The target is a DUF6292 domain-containing protein from the bacterial family Pseudonocardiaceae. The site spans its N-terminal loop, the helix that follows, and neighboring strands and loops.

Target sequence: MDWEFDDDSAARALLAYVSKVTRALGLSGECSCVQSDGSRLGAYLALDGHLPGFADRDVALLWEEGRGWAVAVEADSAEPPFVLARLRGPVLPEPAAVARWVEGLDLVDDDRTLLAAR

The starting design is a four-helix minibinder of 63 residues: SARRILVQLTREGDAGLLLAFTQALIDTARSERERAMFQDIKRAAIEAFPEGRPEQLARRIAQ

In silico complex, binder last:
């Protein structure tokens, strides 16, 4: 009999990892959660600002077991968020790598990106 | 789901990421038995990657 895992160990480790990602993004952690539905692990991190072209939709990062990180915008109804892009590479990259990827998305606050473009 | 994540990290071939997540499992373990198990997995990973045998490790984790 080799190694035997319980269901809660990965959720605890993922929460610790997501906390590091949240800090690397400069977020408070209140914008994140980890869930397990008994089958697959996931995480959700609300981001500040908006994606270009989606000024009317909240933006978030999703982490999905087996798929890694994705950026998504919220749908209008009870539908799941619309995934717009996935971070290529490993499913659990260094927190700083996730932060660099998010920086490349060029999220906009209301007037701040217009001012910075000057 | 620790099993599936560890198998995936092992097969991706990035020993650094596997060791980092295994360390998170060690650091958040709630029992000495669970901690010792993840420490054993960490030792197995340290041995497997220099030997070029990560698929054998992945199969052992997957059972």
């Amino acid at each position: 009999m080799d190694w035997e895992f319980d269901d809660d160990s990965a959720a605890r480790a993922l929460l610790a990892y997501v906390s590091k990602v949240t800090r690397a993004l400069g977020l408070s952690g209140e914008c994140s959660c980890v869930q397990s539905d008994g089958s697959r692990l996931g995480a959700y991190l609300a981001l500040d600002g908006h994606l270009p072209g989606f000024a009317d939709r909240d933006v978030a990062l999703l982490w999905e077991e087996g798929r890694g990180w994705a950026v998504a915008v919220e749908a209008d109804s009870a539908e799941p968020p619309f995934v717009l892009a996935r971070l290529r590479g490993p499913v659990l990259p260094e927190p700083a790598a996730v932060a660099r990827w998010v920086e490349g998305l060029d999220l906009v606050d209301d007037d701040r990106t217009l001012l910075a473009a000057r | 789901s620790a099993r599936r994540i560890l198998v995936q990290l092992t097969r991706e071939g990035d020993a650094g990421l596997l060791l980092a997540f295994t360390q998170a499992l060690i650091d958040t373990a709630r029992s000495e038995r669970e901690r010792a198990m993840f420490q054993d997995i960490k030792r197995a990973a340290i041995e497997a990657f220099p030997e070029g045998r990560p698929e054998q490790l992945a199969r052992r984790i997957a059972q």

All structures and binding outcomes here come from computed models of the interface, and none has been checked by experiment. Each mutant is made from, and compared with, the best design so far, called the baseline.

## Mutant 1: F21P

Binder Phe21, in helix 2, rests against target Ala13 and Leu92. What does proline do here?

Prediction: Computed binding goes down sharply, and the complex can no longer be modelled with confidence. Proline removes the aromatic ring and probably distorts the helix too.

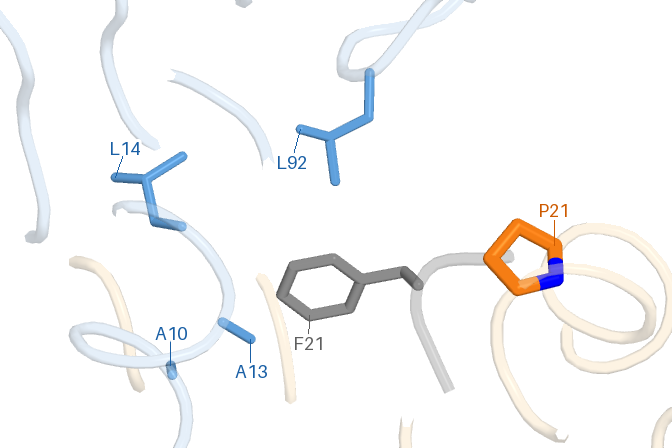
F21P laid onto the baseline pose near target Ala13 and Leu92, with the old side chain gray, the new one orange and target residues blue. The close-ups each come from a single predicted structure, whose polar contacts are dashed; the text goes by what most predictions agree on, which may be fewer bonds.

## Mutant 2: I5T

In binder helix 1, Ile5 touches target Trp63 and Glu65. How does threonine compare?

Prediction: It scores below the baseline, and the binder's placement becomes uncertain. Threonine is also branched, but being smaller and polar, it likely covers the tryptophan less well.

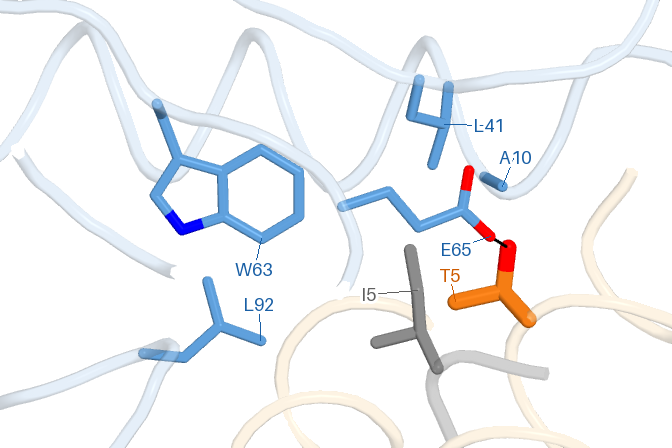
I5T beside target Trp63 and Glu65.

## Mutant 3: R3L

Binder Arg3 lies against target Phe5. What follows when it becomes leucine?

Prediction: The calculation strongly disfavors the substitution and finds no reliable docking arrangement. Arginine's reach or charge may matter beside this acidic target loop, though the contacts do not establish that.

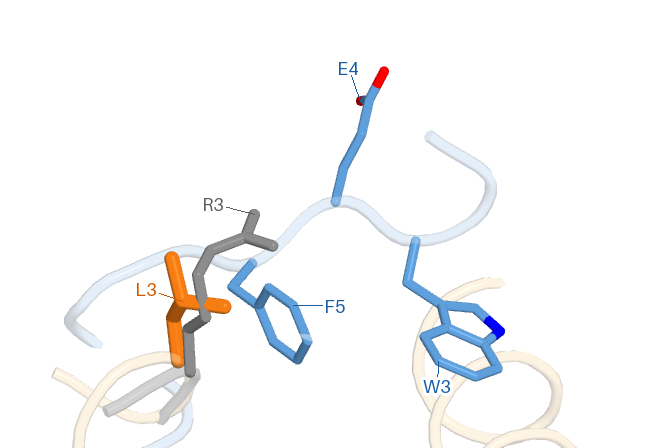
R3L with target Trp3, Glu4 and Phe5.

## Mutant 4: A2L

Ala2, early in binder helix 1, contacts target Phe5 and Ala10. How does the larger leucine fare?

Prediction: Computed binding goes up greatly, and A2L joins the baseline. Leu2 meets the same partners, presumably filling nonpolar space that alanine leaves open. Elsewhere, binder Leu9 reaches target Val91 and binder Glu34 hydrogen-bonds to target Ser9, while binder Leu17 leaves target Leu92.

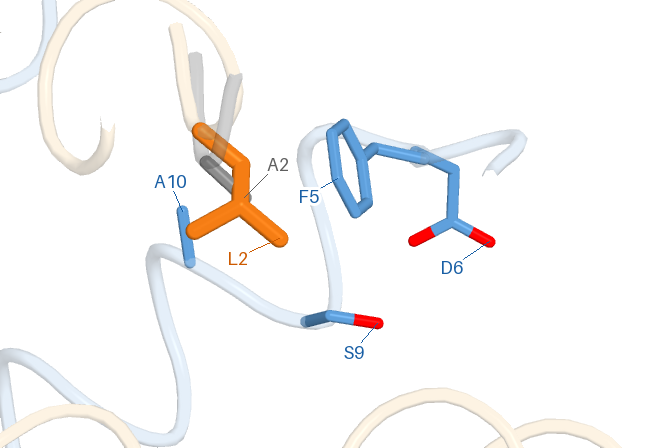
A2L near target Phe5 and Ala10.

## Mutant 5: F38Y

Phe38, in binder helix 3, sits against target Phe5 and Ser9. What is the effect of tyrosine's extra hydroxyl?

Prediction: The mutant is far inferior by the score. Tyr38 hydrogen-bonds to Ser9 but loses Phe5. Binder Glu34 gives up its own bond to Ser9, and binder Leu9 and Glu12 lose target Val91. The hydroxyl seems to trade one hydrogen bond for another while disturbing the packing.

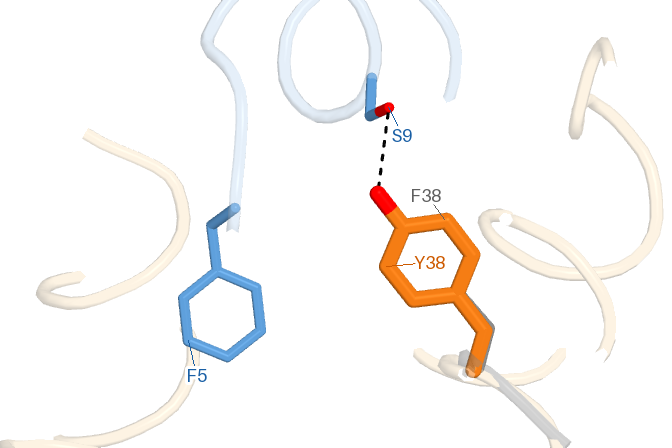
F38Y with target Phe5 and Ser9.

## Mutant 6: I41F

Binder Ile41, also in helix 3, touches target Trp3 and Phe5. Does phenylalanine change the outcome?

Prediction: It scores about level with the baseline and is not kept. Phe41 retains both partners. Binder Met37 and Asp40 gain target Met1, perhaps offsetting the lost contacts of binder Glu34 with target Ser9 and binder Ile61 with Trp3.

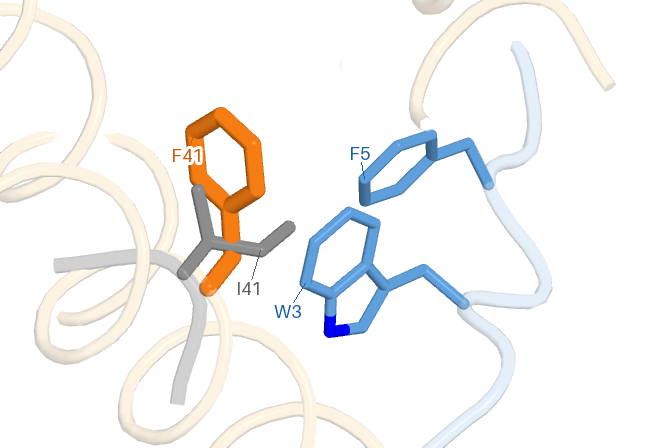
I41F beside target Trp3 and Phe5.

## Mutant 7: I61W

From binder helix 4, Ile61 meets the same target pair, Trp3 and Phe5. What happens with tryptophan?

Prediction: Computed binding goes down steeply. Trp61 keeps only Trp3, which binder Leu57 no longer touches, and binder Leu9 and Glu12 part from target Val91. The bulky ring probably crowds this cluster and shifts the binder.

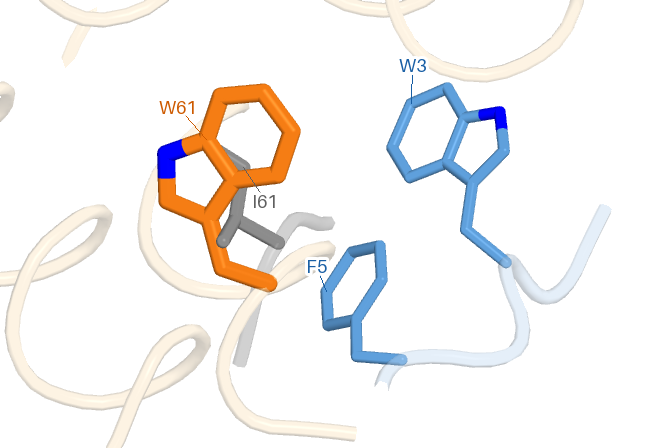
I61W with target Trp3 and Phe5.

## Mutant 8: R30K

Arg30, in a binder loop, lies against target Arg12 despite their shared positive charge. How does lysine compare?

Prediction: The calculation has no real preference, so arginine stays. Lys30 still touches Arg12. The charges are no longer as close, but any relief appears too small to matter.

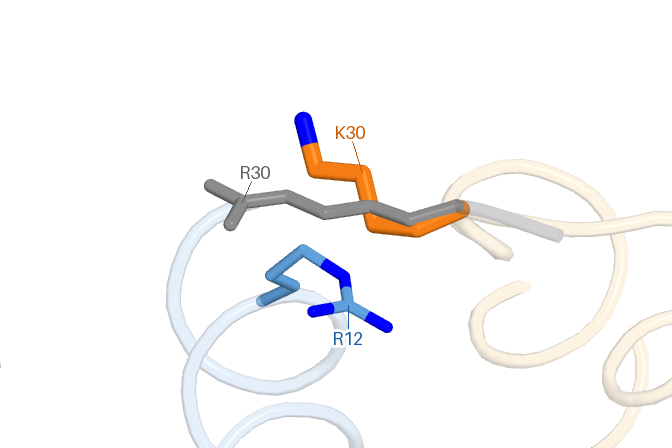
R30K beside target Arg12.

## Mutant 9: A29L

Ala29, in the same binder loop, only grazes target Arg12. What does leucine bring?

Prediction: This mutant scores far below the baseline, with no dependable model of the complex. So faint a contact does not explain the result; the loop may need a small residue to hold its shape.

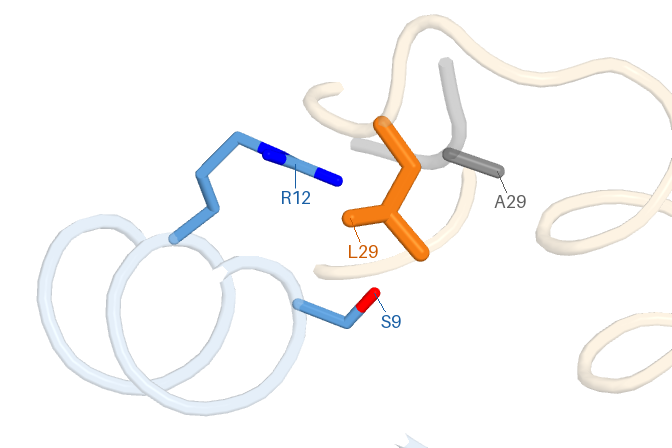
A29L near target Ser9 and Arg12.

## Mutant 10: L25I

Leu25, in binder helix 2, meets the target helix at Ser9 and Ala13. How does its isomer, isoleucine, fare?

Prediction: It is heavily disfavored by the calculation, which cannot place the binder confidently. Size is unchanged, so branching next to the backbone likely spoils the fit between the helices.

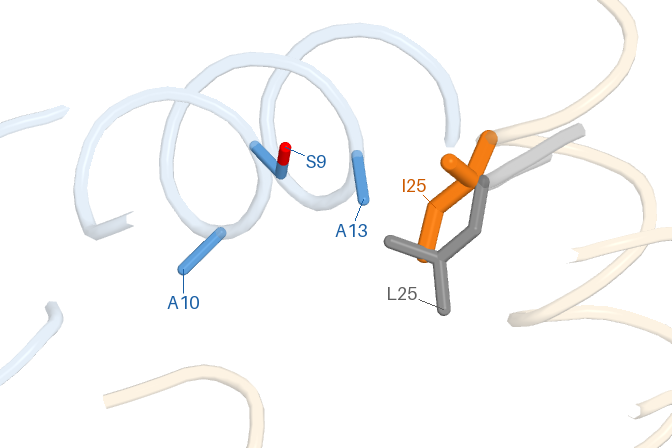
L25I with target Ser9, Ala10 and Ala13.

## Mutant 11: P50E

Pro50, in binder helix 3, makes no lasting contact with the target. Does glutamate make a difference?

Prediction: The mutant is superior by the score, and P50E is carried forward with A2L. Glu50 has no steady target partner either. Binder Asp40 gains target Met1, while binder Arg3 loses a hydrogen bond to the target Trp3 backbone and binder Met37 leaves target Phe5. These shifts do not explain the gain, which may come from a more relaxed helix.

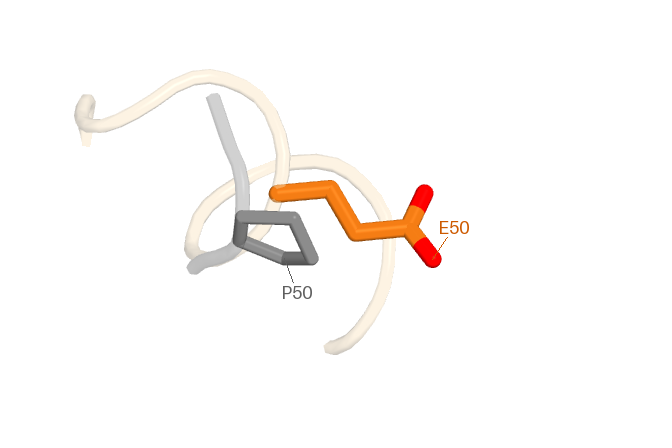
P50E, with no target residue close enough to draw.

## Mutant 12: L25Y

Binder Leu25 still rests on target Ser9 and Ala13. What follows from a substitution to tyrosine?

Prediction: Computed binding goes far down, and the docking becomes uncertain. Together with L25I, this suggests a snug spot that suits leucine's particular shape.

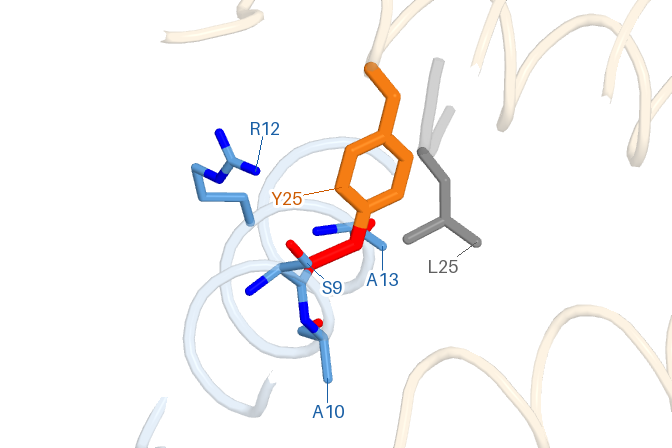
L25Y near target Ser9 and Ala13.

## Mutant 13: F21L

Binder Phe21 spans target Ala13 and Leu92. How does leucine, also nonpolar, compare?

Prediction: It scores far below the baseline. Leu21 touches target Tyr17 instead, as does binder Leu17. Binder Ile5 loses target Trp63 and Glu65, and binder Arg4 loses its hydrogen bond to the target Ser39 backbone. The ring apparently helps hold the whole binder in position.

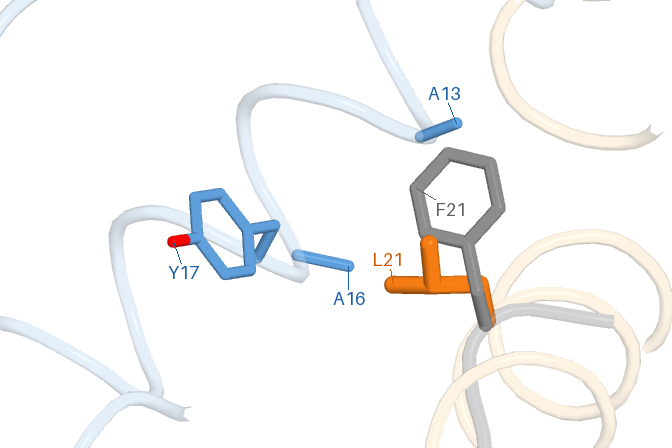
F21L with the old binder laid onto the new pose, near target Ala13, Ala16 and Tyr17.

## Mutant 14: D40E

Asp40, in binder helix 3, touches target Met1 and hydrogen-bonds to target Trp3. What does the longer glutamate do?

Prediction: Computed binding is essentially unchanged, and Asp40 remains. Glu40 keeps the hydrogen bond and leans on Trp3 instead of Met1. Binder Met37 and Phe38 regain target Phe5, while binder Arg60 loses its bond to the Met1 backbone, so the changes plausibly cancel.

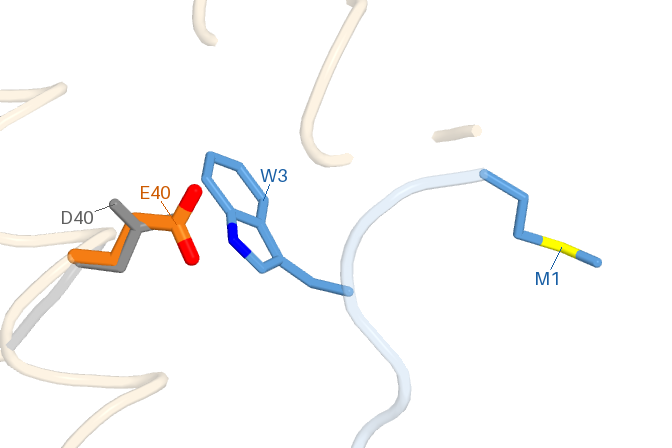
D40E beside target Met1 and Trp3.

## Mutant 15: A24D

Ala24, in binder helix 2, contacts target Ala13. What happens when aspartate puts a charge there?

Prediction: The two designs score about alike, so alanine stays. Asp24 keeps Ala13 and forms a salt bridge with target Lys20, which may only repay the cost of partly shielding the charge from water.

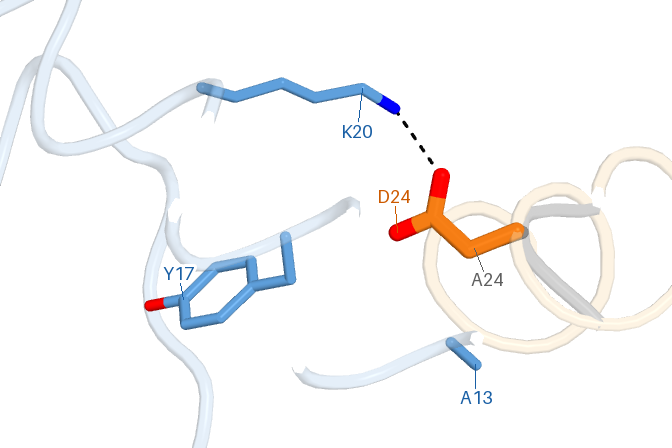
A24D with target Ala13, Tyr17 and Lys20.

## Mutant 16: R33E

Arg33, in binder helix 3, just brushes target Met1 and Glu4. Does reversing its charge matter?

Prediction: The substitution is neither favored nor disfavored by the calculation and is not kept. Glu33 has no persistent target contact, so this position is probably too peripheral for its charge to count.

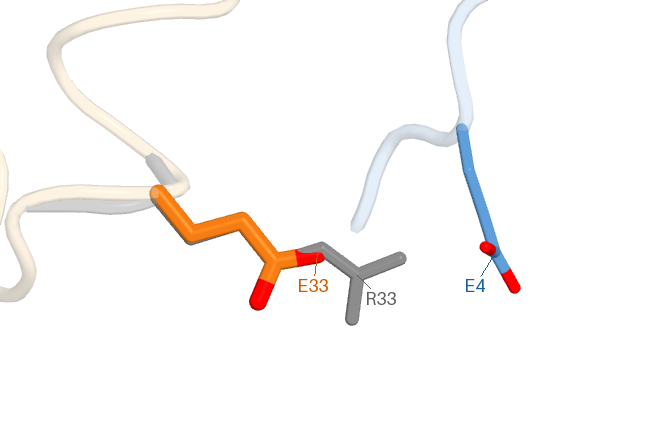
R33E near target Glu4.

## Mutant 17: F21D

Binder Phe21 lies against target Ala13 and Leu92. How does aspartate fare in its place?

Prediction: It is far inferior by the score, and no trustworthy pose emerges. A short, charged side chain presumably cannot replace the ring on this nonpolar patch, in keeping with the proline and leucine results.

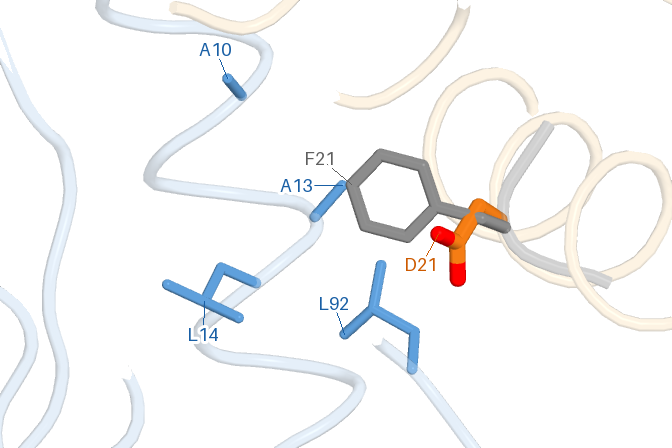
F21D laid onto the baseline pose near target Ala13 and Leu92.

## What the target wants

The best design is A2L/P50E, which scores far above the start and has a confidently predicted interface.

Final sequence: SLRRILVQLTREGDAGLLLAFTQALIDTARSERERAMFQDIKRAAIEAFEEGRPEQLARRIAQ

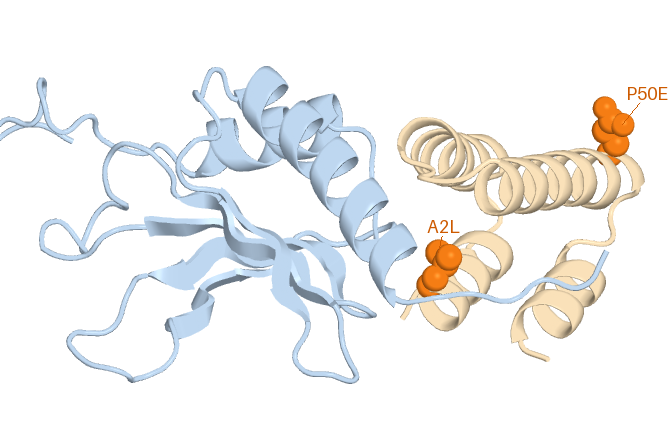
The final complex, with the target pale blue, the binder pale orange and the A2L/P50E side chains as orange spheres.

The predictions favor closely fitted nonpolar side chains along the target helix and its surroundings. Binder Leu2 covers target Phe5 and Ala10, binder Leu25 meets target Ser9 and Ala13, and binder Phe21 bridges to target Leu92. In binder helix 1, isoleucine is preferred to threonine at position 5, and arginine to leucine at position 3. Away from the interface, glutamate is preferred to proline at binder position 50.

Target Trp3 and Phe5 call for hydrophobic partners: isoleucine or phenylalanine at binder position 41, and isoleucine at 61. Either aspartate or glutamate at 40 supplies a hydrogen bond to Trp3.

The calculation argues against removing the ring at binder position 21, reshaping Leu25, adding a hydroxyl at 38, or adding bulk at 29 or 61. The charged substitutions tried at 24, 30 and 33 leave predicted binding about the same, even with a new salt bridge, so fit in the nonpolar core appears to matter more than charge at the rim.